Designing a minibinder against a Paenibacillus MarR family regulator

The target is a DNA-binding MarR family transcriptional regulator from Paenibacillus.

Target sequence: MDEEHYERTIQILHSFREIQQIYYQLLSKAAHQHGITPQQFMVLRSLALNPEMKLAELSDELHLGNSTTSGIVDRMVEAELVTRERSQADRRSVTLRLAEKGEQIWKRLTERKMEWITPFMQMSAEDQLALLRIHKQFAHILQQYRKED

Starting binder: SKIEVVVVKLVNKGVLKFFKRVRESENVRNMGKMIEDAVDEFSEEYAKELKEKGYSDEEVEEIIKKFREQLKDTLKNL

Structure prediction before any mutation:
């Protein structure tokens, strides 16, 4: 096996992880500046994309237990980030949605993401397509092993 | 390919246009709906532009199908 080819392959995989870690650190720092924990961030995202979720639906999306999710939601209601509302379609069920404060934090986080990605929009379409092609090749190779169990 | 280059350029344009819409909005209480509405609106606008530029109906259909999928995925995952 060509040692340099092997080393470059490993460097590419580390580069994917490094970029993901930098982006996550930017998101975590921005959320933290608004007093938002990582789990609270995940709740804000879910409710911003799908308002009026039931607790069980949110728990499933986050891959958390109902009691764990309930505790996170309770703290977010206390912080005025989320509200509980009685469903009009089913008066016995309660749905969750962003409160005004939670909505404004999410809007500002979205604006911060725009600031971070706008410079990448100046990349050529050819470079963007090359990156997409390469990432798809790696994903395809790895997906085969995930299916072998 | 020629179609893939067009799709990437349209997705980039759509992302920037969507973020301008977010910045100008008073609230983002239902960003999921904002995304769906933008995908629909931009698809109609860009389909007309592609036809005016001389793309065949088959090319426009393929480009818009890929555009819709990629824009929606991008906006939901940013």
């Amino acid at each position: 096996m060509d040692e340099e080819h092997y080393e470059r392959t490993i460097q590419i995989l580390h580069s994917f992880r490094e970029i993901q870690q930098i982006y996550y650190q930017l998101l975590s720092k921005a959320a933290h500046q608004h007093g938002i924990t990582p789990q609270q961030f995940m709740v804000l995202r879910s409710l911003a994309l799908n308002p009026e979720m039931k607790l069980a639906e949110l728990s499933d999306e986050l891959h958390l237990g109902n009691s764990t999710t309930s505790g996170i939601v309770d703290r977010m209601v206390e912080a005025e980030l989320v509200t509980r509302e009685r469903s009009q379609a089913d008066r016995r069920s309660v749905t969750l949605r962003l409160a005004e404060k939670g909505e404004q934090i999410w809007k500002r986080l979205t604006e911060r993401k725009m600031e971070w990605i706008t410079p990448f929009m100046q990349m050529s379409a050819e470079d963007q397509l090359a990156l997409l092609r390469i990432h798809k090749q790696f994903a395809h190779i790895l997906q085969q092993y995930r299916k072998e169990d | 390919s020629k179609i893939e280059v067009v799709v990437v350029k349209l997705v980039n344009k759509g992302v920037l246009k969507f973020f301008k819409r977010v910045r100008e909005s008073e609230n983002v209480r239902n960003m999921g709906k904002m995304i769906e509405d933008a995908v629909d609106e931009f698809s109609e606008e860009y389909a007309k532009e592609l036809k005016e530029k001389g793309y065949s109906d088959e090319e426009v259909e393929e480009i818009i199908k890929k555009f819709r999928e990629q824009l929606k995925d991008t906006l939901k995952n940013l």

All structures and effects on binding described here are computed predictions, not measurements.

Problem: In the binder's first helix, Val8 rests against target Ala125, Gln128 and Leu129, and Asn12 hydrogen-bonds to Gln128. What does Val8Thr/Asn12Ala do?

Solution: It is predicted to diminish binding sharply, and the complex cannot be modelled reliably. A more polar residue at 8, the missing amide at 12, or both may be responsible.

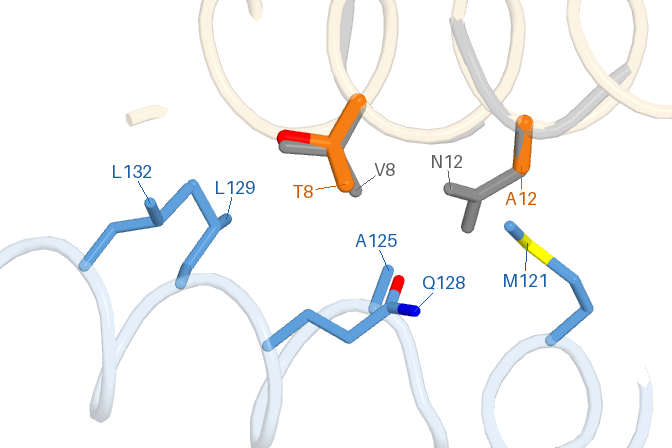
Val8Thr/Asn12Ala overlaid on the earlier pose near target Ala125, Gln128 and Leu129, with old side chains gray, new ones orange and target residues blue. Each close-up shows one of several predicted models, with close polar atoms joined by dashes; a bond that most other predictions lack is treated as absent in the text.

Problem: Binder Phe19, in the same helix, contacts target Thr110, Met114 and Ile117. How does Phe19Pro fare?

Solution: The predicted effect is strongly negative, with no dependable placement of the binder. Proline lacks a backbone NH and probably disrupts the helix.

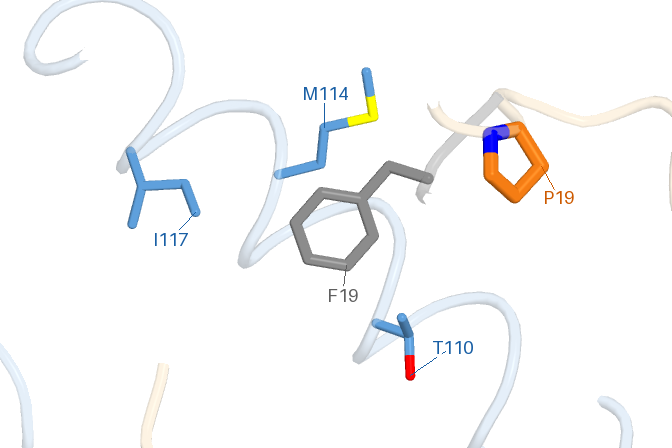
Phe19Pro overlaid on the earlier pose, with target Thr110, Met114 and Ile117.

Problem: Glu4Leu/Phe19Lys changes that same phenylalanine and binder Glu4, which touches target Leu129. What follows?

Solution: This variant is predicted to boost binding and replaces the start as the best design so far. Leu4 still meets Leu129, while Lys19 lies along target Met114 and hydrogen-bonds to Thr118. Binder Phe18 also reaches Met114. Either the better hydrophobic match at 4 or the new bond could explain the gain.

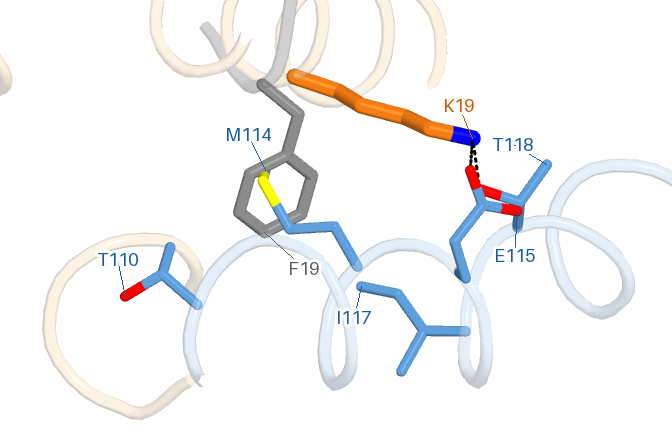
Phe19Lys with target Met114, Glu115 and Thr118.

Problem: In the first helix, binder Val5 touches target Leu129 and Phe18 touches Met114. What about Val5Trp/Phe18Leu?

Solution: Predicted binding falls steeply, and the binder's position becomes uncertain. Tryptophan may crowd the interface, or leucine may cover Met114 poorly.

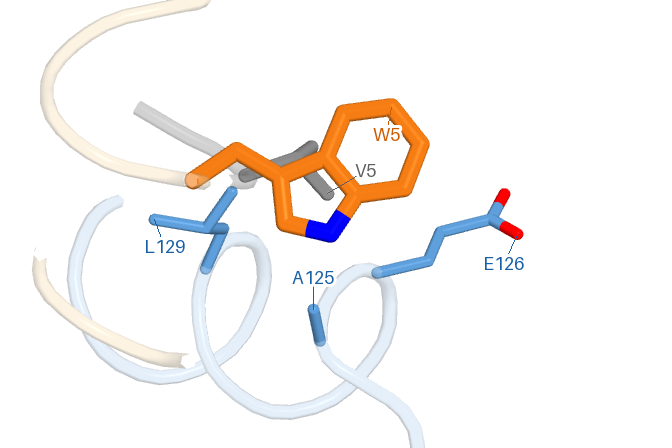
Val5Trp with target Ala125, Glu126 and Leu129.

Problem: Binder Lys9 leans on target Ala125. Does Lys9Leu matter?

Solution: The predicted effect is neutral, so Lys9 stays. Leucine only grazes Ala125, and binder Val5 leaves target Leu129, suggesting that these contacts contribute little.

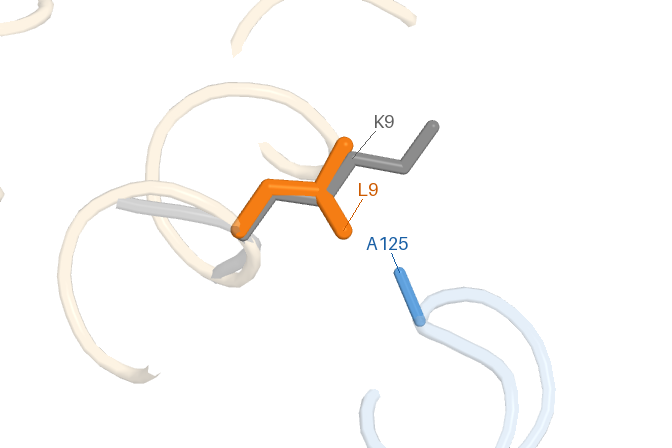
Lys9Leu beside target Ala125.

Problem: Gly32, in the binder's second helix, forms a backbone-to-backbone hydrogen bond with target Ala48. What does Gly32Ile do?

Solution: It is predicted to diminish binding greatly. Isoleucine touches target Leu49, but the Ala48 bond disappears, as does binder Asn77's bond to target Arg45. A branched side chain probably prevents the backbones from approaching closely.

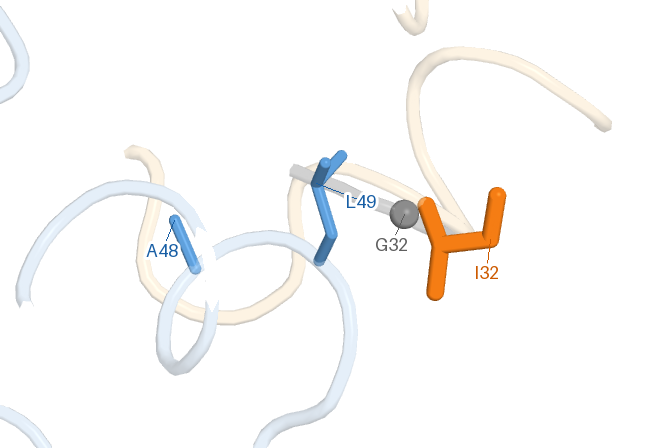
Gly32Ile with target Ala48 and Leu49.

Problem: Binder loop residue Asn30 sits against target Pro51. How does Asn30Val compare?

Solution: The predicted effect is negative. Valine still touches Pro51, so the contacts offer no explanation; the loop may need a backbone shape that asparagine adopts more easily.

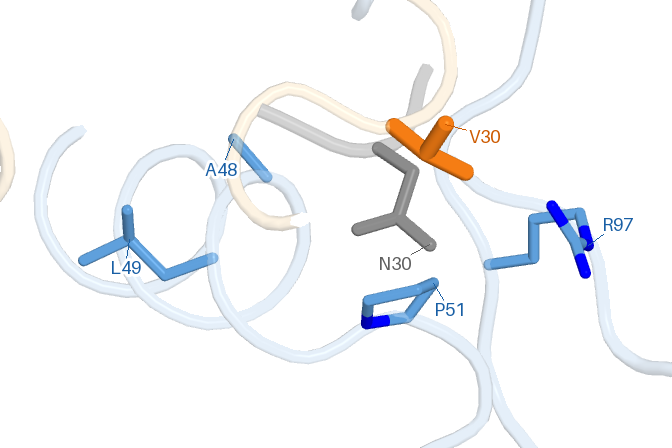
Asn30Val near target Leu49 and Pro51.

Problem: In the same binder loop, Ser25 brushes target Lys107, and Glu26 brushes Glu103 and Gln104. What comes of Ser25Leu/Glu26Asn?

Solution: The pair is predicted to diminish binding. Leu25 gains a backbone hydrogen bond to Lys107, which Asn26 only skims, but binder Val28 loses its backbone bond to target Glu103. The loop may have shifted unfavorably.

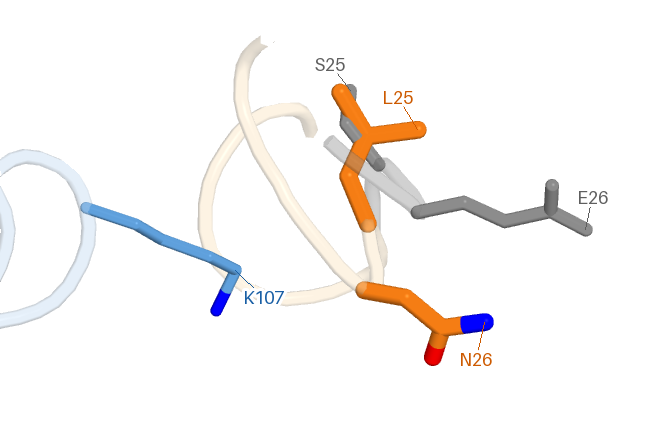
Ser25Leu/Glu26Asn beside target Lys107.

Problem: The backbones of binder Val22, Val28 and Leu78 hydrogen-bond to target Lys107, Glu103 and Lys113, respectively. Val28 also lies against Glu103 and Lys107, and Leu78 against Met114 and Ile117. What does Val22Lys/Val28Arg/Leu78Met do?

Solution: The predicted effect is heavily negative, and no trustworthy complex emerges. Two new positive charges near Lys107 could be repelled, though no mutation is isolated.

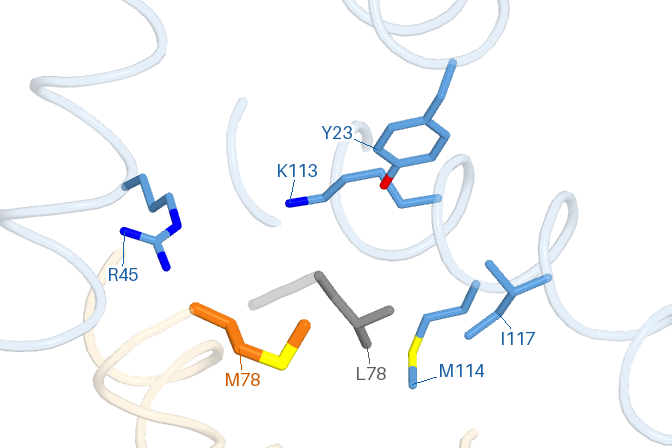
Leu78Met overlaid on the earlier pose, with target Lys113, Met114 and Ile117.

Problem: Binder Val22 bonds to target Lys107, and Arg23 grazes Lys107 and Glu111. Met31, in the second helix, shares a backbone bond with target Ala48 and touches Leu49 and Thr110. What about Val22Phe/Arg23Lys/Met31Phe?

Solution: Together they are predicted to boost binding, giving a new best design so far. Phe22 spreads across target Lys107, Thr110, Glu111 and Met114, and Lys23's backbone bonds to Lys107. Phe31 keeps the Ala48 bond and meets Leu49 and Trp106. The rings plausibly bury more surface, outweighing the loss of binder Gly32's bond to Ala48.

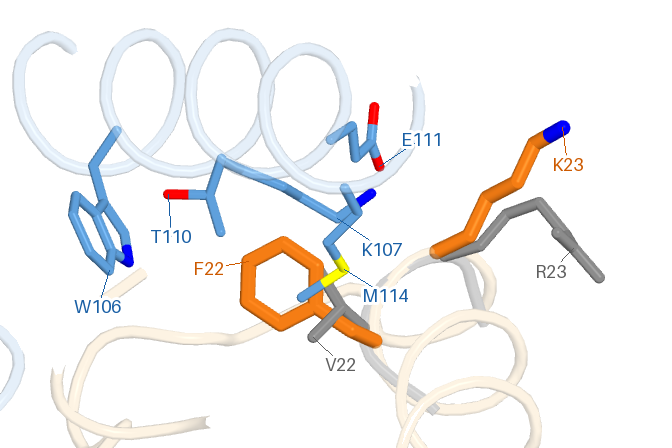
Val22Phe/Arg23Lys with target Lys107, Thr110, Glu111 and Met114.

Problem: Binder loop residue Arg29 forms a salt bridge and a backbone bond with target Glu103, Phe31 contacts Ala48, Leu49 and Trp106, and third-helix Asn77 skims Arg45 and Lys113. How does Arg29Leu/Phe31Leu/Asn77Asp fare?

Solution: Predicted binding declines. Asp77 gains a salt bridge to Arg45 and Leu31 keeps the same partners, but Leu29 loses both polar links to Glu103. That loss, or the missing ring at 31, may outweigh the new bridge.

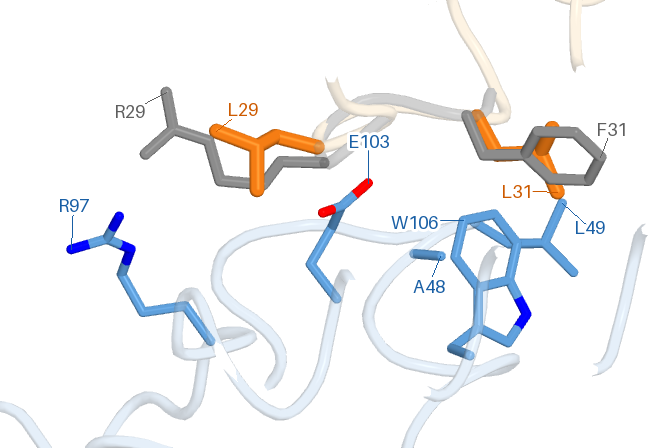
Arg29Leu/Phe31Leu with target Ala48, Leu49, Glu103 and Trp106.

Problem: Binder Asn12 touches target Met121 and hydrogen-bonds to Gln128. What does Asn12Tyr do?

Solution: It is predicted to diminish binding. Tyrosine keeps Met121 but drops the hydrogen bond, and binder Val8, Lys9 and Leu16 each lose a contact. The ring is probably too bulky here.

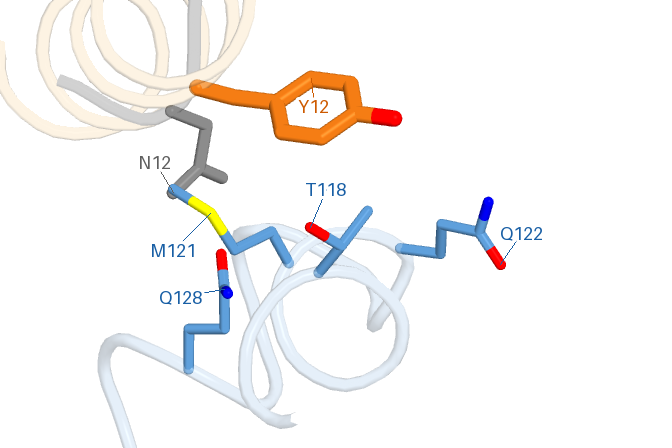
Asn12Tyr with target Met121 and Gln128.

Problem: Binder Lys23 bonds through its backbone to target Lys107. What happens with the reversion Lys23Arg?

Solution: Predicted binding is essentially unchanged, and Lys23 is retained. Arginine keeps that bond and adds a salt bridge to target Glu115, to no evident benefit. The earlier triple's gain therefore probably comes from one or both phenylalanines.

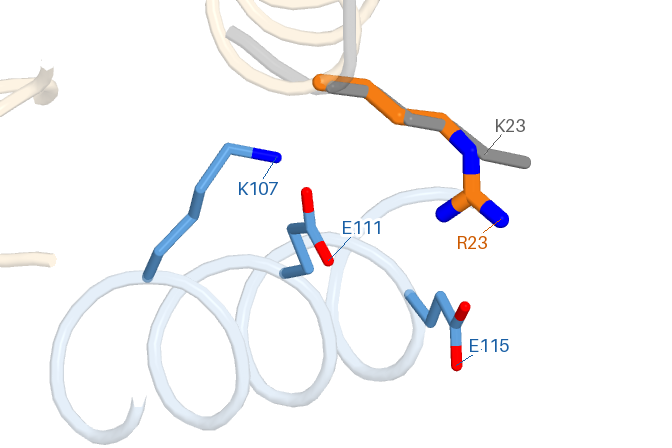
Lys23Arg with target Lys107, Glu111 and Glu115.

Problem: Binder Val8 contacts target Ala125, Gln128 and Leu129, Phe22 covers Lys107, Thr110, Glu111 and Met114, and Ser25 brushes Lys107. What about Val8Thr/Phe22Met/Ser25Phe?

Solution: The predicted effect is negative. Thr8 gives up Leu129, and Met22 gives up Glu111 and Met114. Met22 and Phe25 form backbone bonds to Lys107, but binder Lys23 and Val28 lose theirs to the target. Reduced hydrophobic coverage is one likely cause.

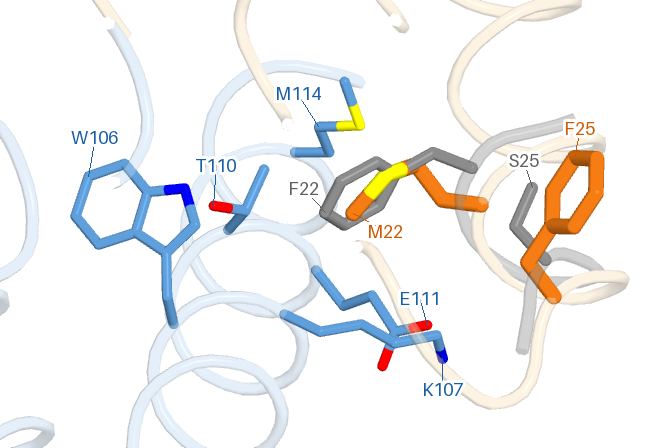
Phe22Met/Ser25Phe with target Lys107, Thr110, Glu111 and Met114.

Problem: Binder Phe18 rests on target Met114. How does Phe18Trp compare?

Solution: It is predicted to diminish binding. Tryptophan still touches Met114, and binder Phe22 gains a backbone bond to target Lys107, so the contacts leave the decline unexplained.

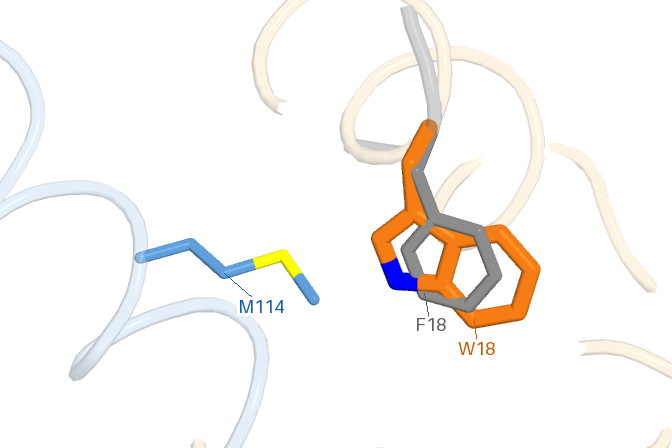
Phe18Trp beside target Met114.

Problem: Binder Lys19 contacts target Met114 and Thr118, Arg29 pairs with Glu103, and second-helix Ile35 grazes Leu49. What does Lys19Pro/Arg29Gln/Ile35Val do?

Solution: The predicted effect is severely negative, leaving the binding arrangement unresolved. Proline is the likeliest cause, given its earlier result alone at 19, although glutamine also removes the charge facing Glu103.

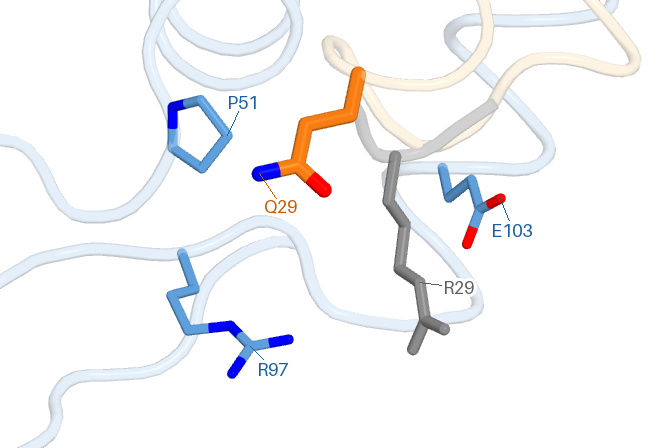
Arg29Gln overlaid on the earlier pose, with target Pro51, Arg97 and Glu103.

Problem: Val15, in the binder's first helix, touches target Met121. What follows from Val15Phe?

Solution: It is predicted to boost binding and is carried forward. Phenylalanine spans target Met114, Ile117 and Met121, apparently filling a hydrophobic patch that valine only partly covers. Binder Asn12 switches its hydrogen bond from target Gln128 to the Met121 backbone.

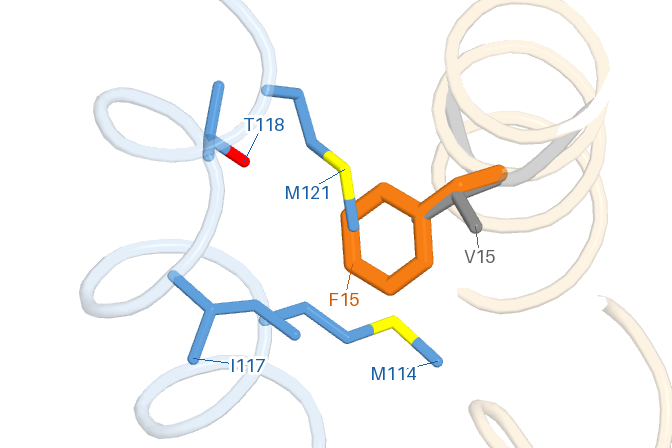
Val15Phe with target Met114, Ile117 and Met121.

Problem: Binder Val8 meets target Ala125, Gln128 and Leu129, while Phe15 spans Met114, Ile117 and Met121. How does Val8Trp/Phe15Tyr fare?

Solution: The predicted effect is negative. Tyr15 keeps its partners and adds a hydrogen bond to the Met114 backbone, while Trp8 abandons Ala125 and Gln128 and reaches target Leu132. Bulk at 8 or a buried hydroxyl at 15 could be the cost.

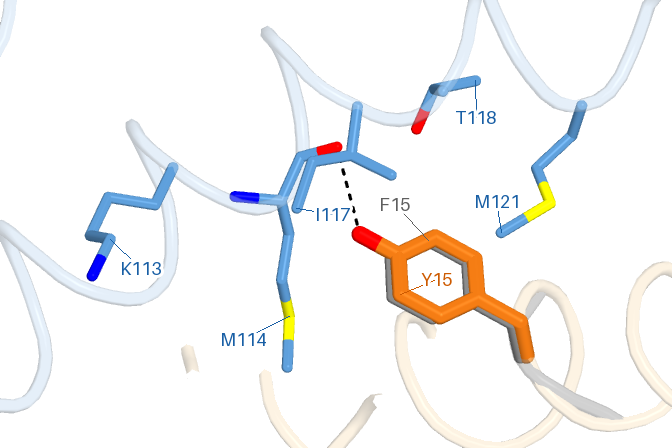
Phe15Tyr with target Met114, Ile117 and Met121.

The best design overall carries Glu4Leu/Val15Phe/Phe19Lys/Val22Phe/Arg23Lys/Met31Phe. It is predicted to bind far better than the start, with a confidently modelled interface.

Final binder: SKILVVVVKLVNKGFLKFKKRFKESENVRNFGKMIEDAVDEFSEEYAKELKEKGYSDEEVEEIIKKFREQLKDTLKNL

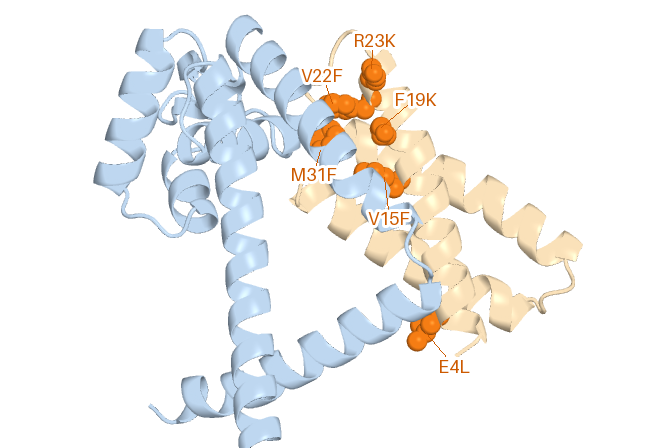
The final complex, with the target pale blue, the binder pale orange and side chains that differ from the start as orange spheres.

The predictions favor an intact first binder helix that covers the target's hydrophobic surface around Met114, Ile117 and Met121. Phenylalanine suits binder positions 15 and 18, and probably 22 and, beside target Trp106, 31. Leu4 and Val8 offer aliphatic contact with target Leu129, while Asn12 and Lys19 supply hydrogen bonds to target Met121 and Thr118.

Elsewhere, the models favor keeping binder Val28 and Arg29 against target Glu103, asparagine at 30 and glycine at 32. They disfavor proline at 19, tyrosine at 12, tryptophan at 18, valine at 30 and isoleucine at 32. Binder positions 9 and 23 tolerate the swaps tried, and an extra salt bridge or hydrogen bond does not guarantee a predicted gain.